# Reshaping an antibody Fv interface with a NifU family protein

The target is a SUF system NifU family Fe-S cluster assembly protein from the Terrabacteria group.

Target sequence: MSMDYREYILDHYRDPRNYGELENPTIHAEDSNPLCGDQLSMDLLVEGDRVKEVRFKGRGCAISQASASMLTEMIEGKTVQEVVKLGKDDVLEALGISISPARTKCAFLGLRVLHRSLVMAGLERQPAGDDEDER

Starting Fv, numbered sequentially along each chain: VH: QITLKESGPTLVKPTQTLTLTCSFSGFSDSIDSVSVGWIRQPPGKALEWLALIRRYGPNAHTTSLKTRLTISKDTSKNQVVLTMTNMDPVDTATYYCARALFVGPTGSYPMDIWGQGTTVTVSS VL: ELVLTQPPSVSAAPGQKVTISCSGSSSDAGDFGISWYQQLPGTAPKLLIYDNNKRPSGIPDRFSGSKSGTSATLGITGLQTGDEADYYCGTFLQIEPVFVFGGGTELTVL

Backbone model:
Amino acid sequence: MSMDYREYILDHYRDPRNYGELENPTIHAEDSNPLCGDQLSMDLLVEGDRVKEVRFKGRGCAISQASASMLTEMIEGKTVQEVVKLGKDDVLEALGISISPARTKCAFLGLRVLHRSLVMAGLERQPAGDDEDER
Amino acid sequence: QITLKESGPTLVKPTQTLTLTCSFSGFSDSIDSVSVGWIRQPPGKALEWLALIRRYGPNAHTTSLKTRLTISKDTSKNQVVLTMTNMDPVDTATYYCARALFVGPTGSYPMDIWGQGTTVTVSS
Amino acid sequence: ELVLTQPPSVSAAPGQKVTISCSGSSSDAGDFGISWYQQLPGTAPKLLIYDNNKRPSGIPDRFSGSKSGTSATLGITGLQTGDEADYYCGTFLQIEPVFVFGGGTELTVL
Repeated sequence: MSMDYREYILDHYRDPRNYGELENPTIHAEDSNPLCGDQLSMDLLVEGDRVKEVRFKGRGCAISQASASMLTEMIEGKTVQEVVKLGKDDVLEALGISISPARTKCAFLGLRVLHRSLVMAGLERQPAGDDEDER
Repeated sequence: QITLKESGPTLVKPTQTLTLTCSFSGFSDSIDSVSVGWIRQPPGKALEWLALIRRYGPNAHTTSLKTRLTISKDTSKNQVVLTMTNMDPVDTATYYCARALFVGPTGSYPMDIWGQGTTVTVSS
Repeated sequence: ELVLTQPPSVSAAPGQKVTISCSGSSSDAGDFGISWYQQLPGTAPKLLIYDNNKRPSGIPDRFSGSKSGTSATLGITGLQTGDEADYYCGTFLQIEPVFVFGGGTELTVL
């Protein structure tokens, strides 16, 4: 049964998937968005070339928290090779609604934390000279 | 080159459940990486969109048939399955499956590759 | 609920230009990407235009699309007898979510 996309976003905001922390994560990364005051951290458990478990924690607007919740579902159980290919269009697709320019940094905070975590762990090359948000 | 093909019964009786399958060929990735829509066209009438199963996000169904439609993926067979319950003679139509692409930021789902269609007649 | 209204039919001579309109019944259509489909007799639909004005690979530039507010237009120049077909506009409503087709336009090339 499909639901209204506003209800879908609010469901992920109020009942976030994979919320919390991992006791012994392989990777921990965090970041914030000064424009809306959002904060988000992410724990990954990577075994071999797969993201076995993921958790996120944070505070902020519904868009930033819901997109992070959706993102954890998209990456859980996937290979690192699959995860490094995720970009802004994938997050926009998951959100399913138009995002105003003022909210784009909110929408992509989780994606930025994810890619930062993979770069920190040596599982992804850092983009040359680029802000992570431009990707 | 990706192609799609619909399969299923060509004749069903009123009240029966219709099950249609959309099979992909020329595609090496999992069916989980694509979005697929179902569309029907009664003889001599306009296209009617039925449902969409998305790569990400919830399934979508035309409002008038929402309680009768189920759309799912069978990853092991690289297929998308449409089920429509309680068939009636007015459901006689050609049924198409089509690959749908997300185009952001407008969030549209144009359907760029279509199957050839399968004609389903609902009759006693 | 959004309704996309198209003229039932249009006609023009070979070599001429024709336009086919697609009018939305509410302001919701103003923010969404319109796609256009050609259905030749006895065949499946084929995507001609997406996101209001973009052509997929393989579609000749004599097919064009535009959108102003809640109204979209498909333009076809250099009409050929092979263009005789039904043409549909469509769009996806993100919030519902549902896809909606217009009622279709029959193009006759005289």

Every structure and every effect on binding described here comes from computation rather than measurement.

## The light-chain loops and their heavy-chain partners

The first candidate, H:p.Phe102Ser/L:p.Ile95Tyr, gives a large predicted loss against the starting design, which remains the template (the best design so far). H: and L: mark the binder's heavy and light chains, and unprefixed residues are the target's. In the template, H:Phe102 of CDR-H3 rests against Leu92 and Glu93, while L:Ile95 of CDR-L3 contacts Arg6 and shares a backbone hydrogen bond with Tyr5. Serine removes an aromatic surface and tyrosine adds bulk. Either could hurt, but the complex cannot be modelled reliably enough to say.

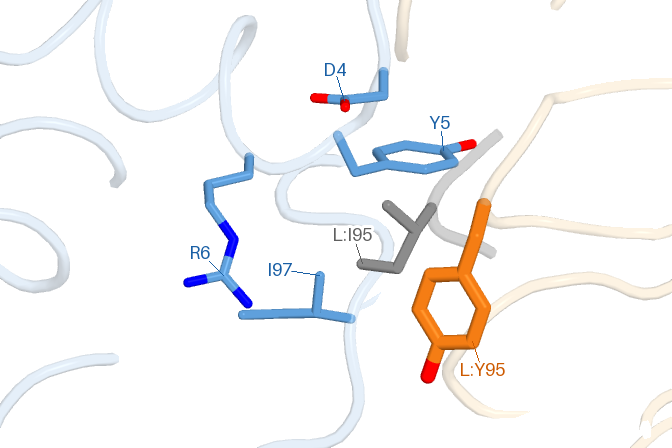
L:p.Ile95Tyr near Asp4, Tyr5, Arg6 and Ile97, with the old side chain in gray, the new one in orange and target residues in blue. Only one of the repeated predictions is pictured each time, with dashes for its possible hydrogen bonds; the description keeps to bonds found in a majority of the models.

L:p.Pro97Ile is predicted to be neutral and is not kept. This CDR-L3 proline lies against Tyr5, and isoleucine preserves that contact while also reaching Asp4. Meanwhile H:Arg54 loses its hydrogen bond to Tyr5, so the effects may cancel.

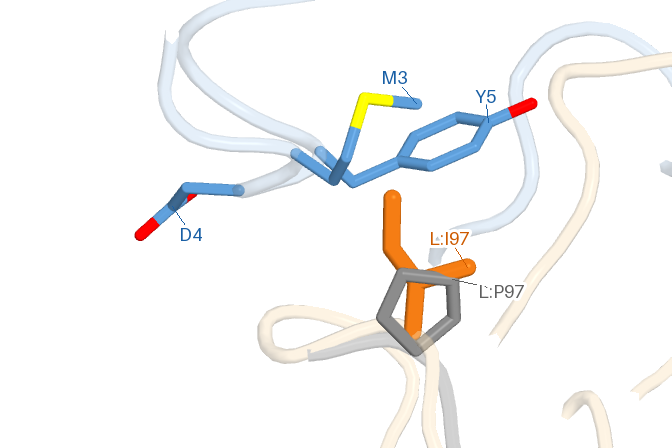
L:p.Pro97Ile with target Met3, Asp4 and Tyr5.

L:p.Gly33Tyr is favored by the calculation and becomes the template. Neither residue at this CDR-L1 position consistently touches the target. Elsewhere, the H:Arg54 hydrogen bond to Tyr5 disappears, as does the packing of L:Gln94 against Gly96 and Ile97. The contacts do not explain the gain, though replacing glycine might restrain the loop.

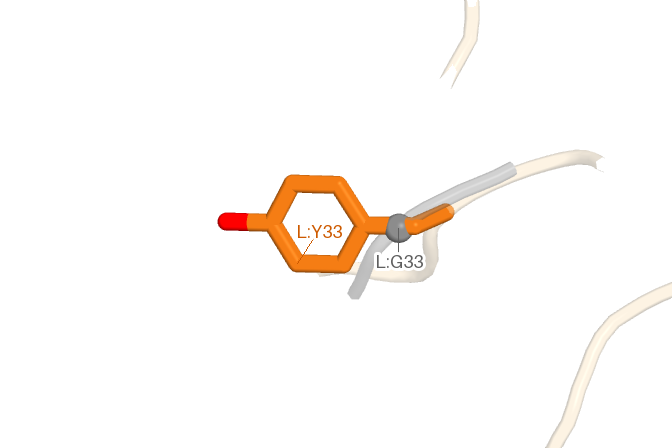
L:p.Gly33Tyr, with no target residue near enough to draw.

With H:p.Ser35Asn/L:p.Ile95Leu, the modelled interface deteriorates, and the pair is dropped. In CDR-H1, asparagine only grazes Glu93, as serine does. L:Leu95 retains the backbone bond to Tyr5 but loses the Arg6 contact. Isoleucine's branching near the backbone may fit better here, although the paired change prevents a firm assignment.

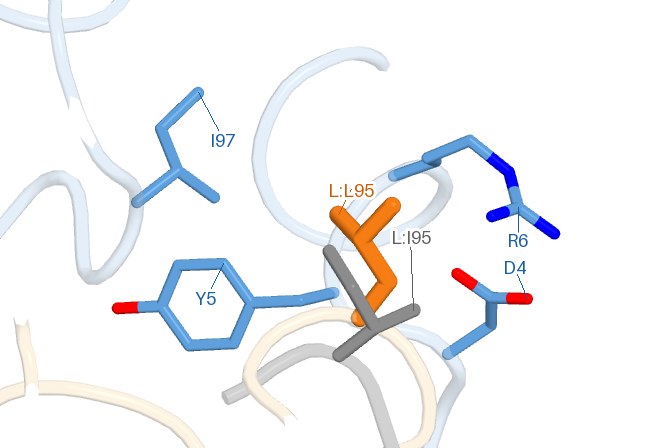
L:p.Ile95Leu beside target Asp4, Tyr5, Arg6 and Ile97.

## CDR-H2 and CDR-L3

H:p.Arg55Ile underperforms in silico and is set aside. The CDR-H2 arginine forms salt bridges with Asp90 and Glu93, about a turn apart on a target helix. Isoleucine still touches Glu93 but cannot complement the negative charge, the likely cause of the loss. L:Gln94 gains packing against Ile97 and a hydrogen bond to Ser98, apparently too little to compensate.

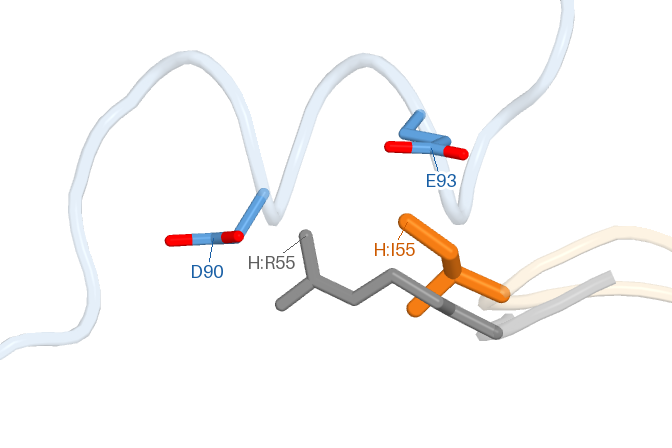
H:p.Arg55Ile with target Asp90 and Glu93.

L:p.Ile95Gln is predicted to be deleterious, so isoleucine stays. The flexible, polar glutamine holds neither the Arg6 contact nor the backbone bond to Tyr5, suggesting that this side chain helps position its own backbone. Hydrogen bonds gained from H:Ser35 and H:Tyr109 to Glu93, and from H:Arg54 to Tyr5, do not rescue the candidate.

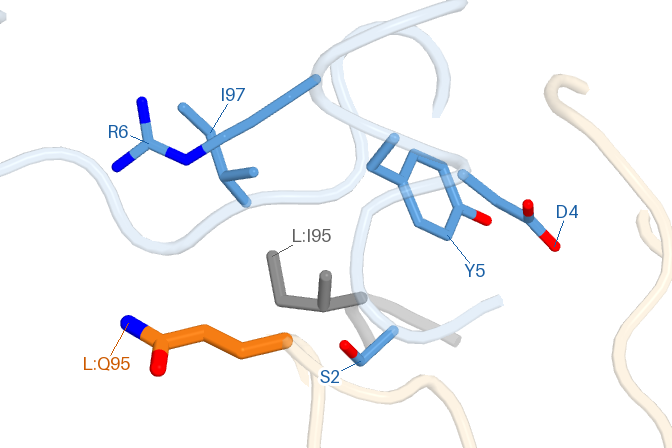
L:p.Ile95Gln among target Ser2, Asp4, Tyr5, Arg6 and Ile97.

The calculation strongly disfavors H:p.Arg55Pro, leaving the template as it is. No dependable binding geometry emerges. Like isoleucine, proline cannot form the salt bridges to Asp90 and Glu93. Its ring also restricts the backbone, which could distort CDR-H2 and account for the larger loss.

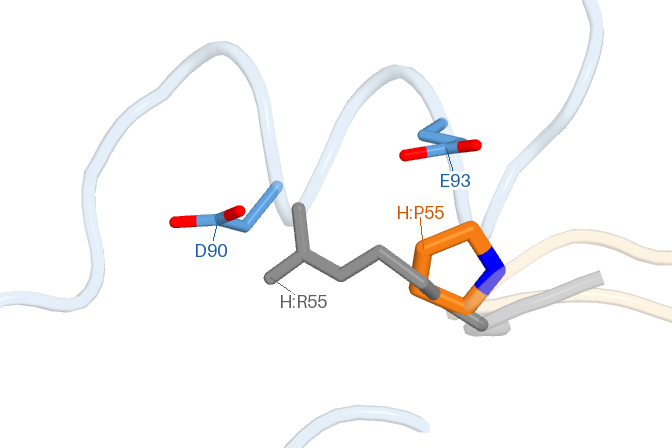
H:p.Arg55Pro near target Asp90 and Glu93.

## Along CDR-H3

H:p.Gly107Val brings a predicted gain and is carried forward. Glycine has no lasting target contact, whereas valine settles against Gly96 and Ile97, in the loop following the acidic helix. A compact hydrophobic side chain plausibly covers surface that glycine leaves exposed. In addition, H:Phe102 reaches Asp89, the H:Thr106 backbone hydrogen-bonds to Ser98, and L:Gln94 regains contact with Ile97.

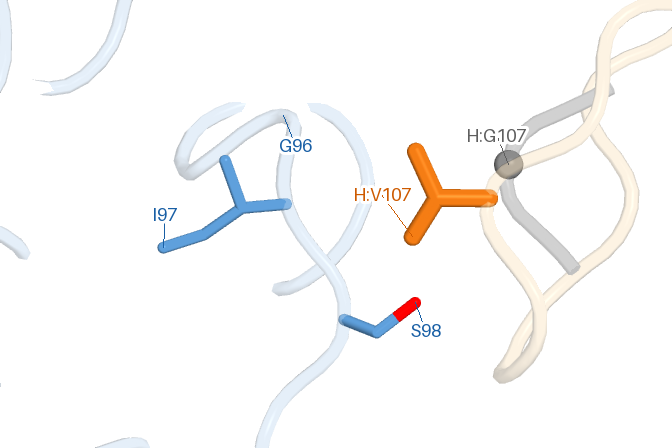
H:p.Gly107Val with target Gly96, Ile97 and Ser98.

For H:p.Tyr109Val, the result is a large predicted loss, and tyrosine is retained. H:Tyr109 only brushes Glu93 in the template, yet the valine variant cannot be placed convincingly on the target. So light a contact does not explain the result. Perhaps the aromatic ring supports the shape of CDR-H3.

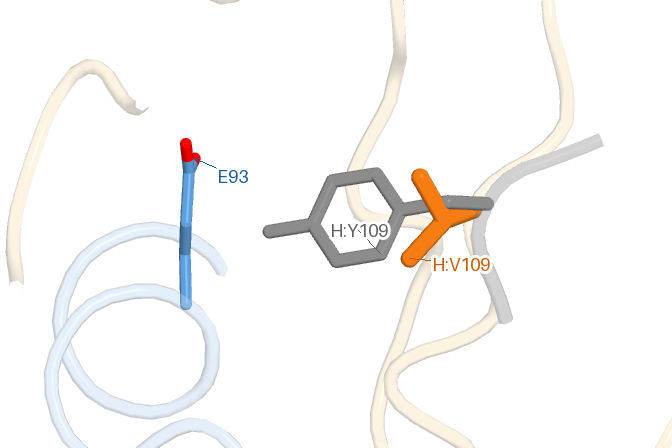
H:p.Tyr109Val beside target Glu93.

H:p.Val107Leu/H:p.Tyr109Pro underperforms severely in silico and is discarded. The bound arrangement is uncertain, so there is no telling whether leucine can take over valine's contacts with Gly96 and Ile97. Removing H:Tyr109 may be enough to cause the loss, given the preceding candidate, but the leucine's effect is not isolated.

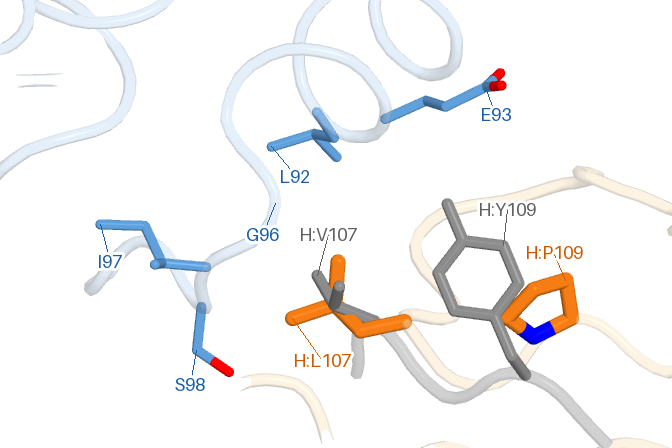
H:p.Val107Leu/H:p.Tyr109Pro with target Leu92, Glu93, Gly96, Ile97 and Ser98.

## The loops around the acidic helix

H:p.Tyr56Glu/L:p.Pro97Thr is predicted to be strongly deleterious and is not adopted. H:Tyr56 of CDR-H2 spans Met74, Asp90, Glu93 and Ala94. Glutamate loses Asp90 and brings negative charge to an acidic surface, while L:Thr97 maintains the Tyr5 contact. Repulsion and loss of the ring are thus plausible causes, though threonine may contribute. Hydrogen bonds gained from H:Ser35 to Glu93 and from the H:Pro105 backbone to Ser98 do not make up the difference.

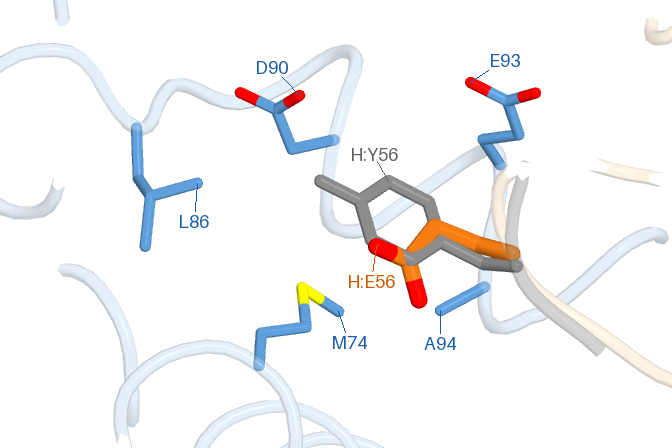
H:p.Tyr56Glu among target Met74, Leu86, Asp90, Glu93 and Ala94.

With H:p.Val103Asn/H:p.Pro110Asn, the modelled interface improves, and both changes enter the template. Neither CDR-H3 position engages the target steadily, before or after. However, H:Ser35 and H:Tyr109 now hydrogen-bond to Glu93, and the tyrosine also rests against it. H:Phe102 gives up Asp89, and H:Thr106 loses its backbone bond to Ser98. The pair may act indirectly by adjusting the loop around Glu93, and neither change can be credited alone.

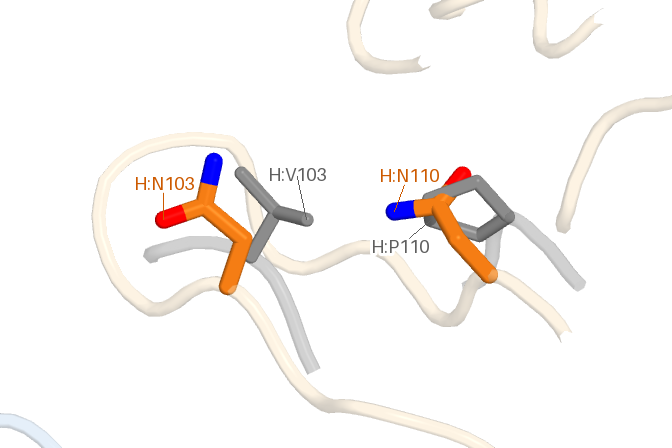
H:p.Val103Asn/H:p.Pro110Asn, with no target residue within drawing range.

H:p.Ala60Thr/H:p.Phe102His produces a large predicted loss, so the template stands. In CDR-H2, threonine makes a glancing contact with Ser2, where alanine has no steady partner. Histidine keeps Glu93 but loses Leu92, and L:Ile95 loses a contact with Ile97 present in the template. The smaller, more polar ring probably suits Leu92 less well, although the threonine cannot be excluded as a cause.

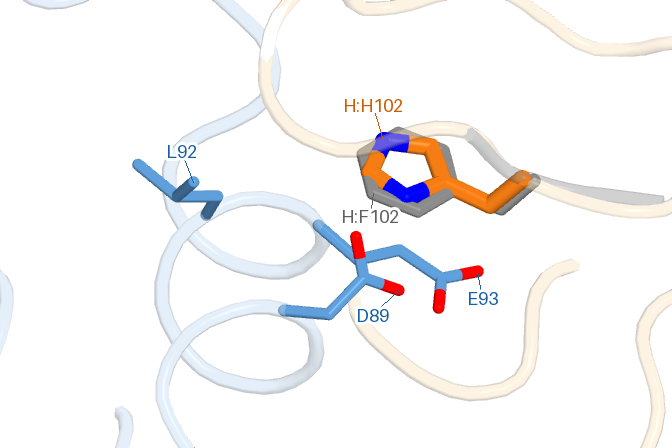
H:p.Phe102His with target Asp89, Leu92 and Glu93.

H:p.Asn59Gln is disfavored by the calculation and is left out. Neither amide makes a persistent target contact from this CDR-H2 position, but L:Ile95 again parts from Ile97. The extra methylene may disturb the neighboring loops, though the contacts give no direct explanation.

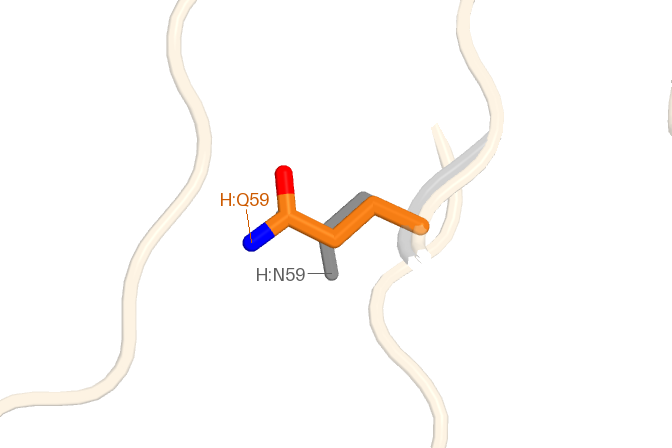
H:p.Asn59Gln, with no target residue close enough to show.

With H:p.Gly57Glu/H:p.Phe102Leu, the modelled interface deteriorates sharply, and neither change is kept. No trustworthy model of the complex results. H:Gly57 lightly touches Tyr5 and Tyr8 in the template, and glutamate might crowd that spot or strain CDR-H2. Leucine is hydrophobic but lacks the flat ring that meets Leu92 and Glu93. Either change could be responsible.

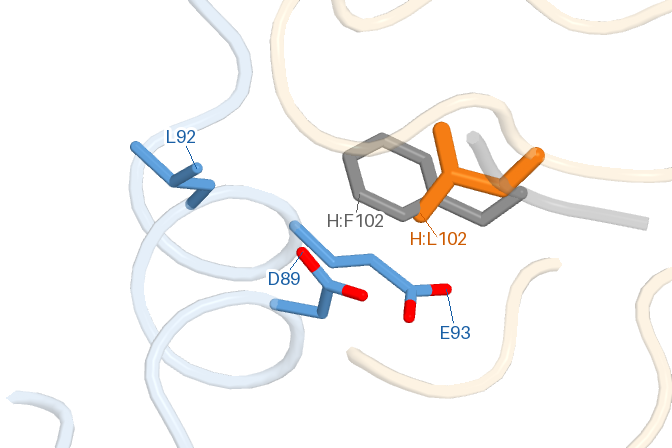
H:p.Phe102Leu beside target Asp89, Leu92 and Glu93.

## The interface as a whole

The best design combines H:p.Val103Asn/H:p.Gly107Val/H:p.Pro110Asn/L:p.Gly33Tyr. It far outperforms the starting Fv in silico, and its interface is predicted with confidence.

Final sequence: VH: QITLKESGPTLVKPTQTLTLTCSFSGFSDSIDSVSVGWIRQPPGKALEWLALIRRYGPNAHTTSLKTRLTISKDTSKNQVVLTMTNMDPVDTATYYCARALFNGPTVSYNMDIWGQGTTVTVSS VL: ELVLTQPPSVSAAPGQKVTISCSGSSSDAGDFYISWYQQLPGTAPKLLIYDNNKRPSGIPDRFSGSKSGTSATLGITGLQTGDEADYYCGTFLQIEPVFVFGGGTELTVL

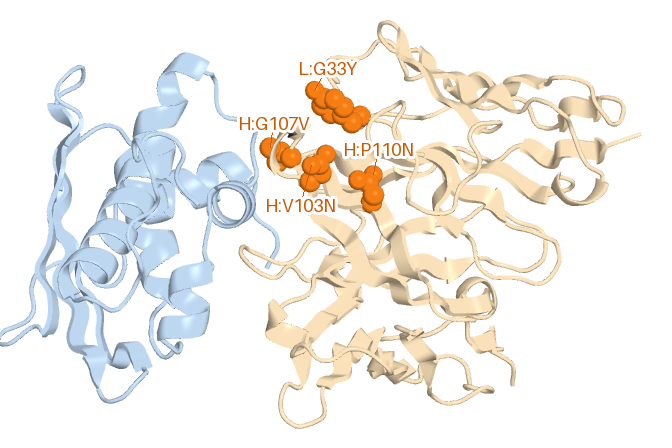
The whole final complex, with the target in pale blue, the binder in pale orange and side chains that differ from the start as orange spheres.

At the target's acidic helix, the predictions favor positively charged H:Arg55 for Asp90 and Glu93, with hydroxyl groups at H:Ser35 and H:Tyr109 also meeting Glu93. Aromatic H:Tyr56 and H:Phe102 appear to suit the flanking surfaces, although they are replaced only in paired changes.

On the adjoining target loop, the models favor compact, hydrophobic H:Val107 against Gly96, Ile97 and Ser98, and they retain the L:Gln94 amide for hydrogen bonding to Ser98. Near the target's N terminus, they prefer isoleucine at L:Ile95, which contacts Asp4, Arg6 and Ile97 and pairs with the Tyr5 backbone. H:Arg54, H:Pro58 and L:Pro97 surround Tyr5, and the last of these tolerates isoleucine.

The calculations argue against isoleucine or proline in place of H:Arg55, glutamine in place of L:Ile95, removal of the H:Tyr109 ring and, less certainly, negative charge facing the acidic helix. They also favor L:Tyr33, H:Asn59 and the H:Asn103/H:Asn110 pair, which make no steady target contact and may matter by shaping the loops that do.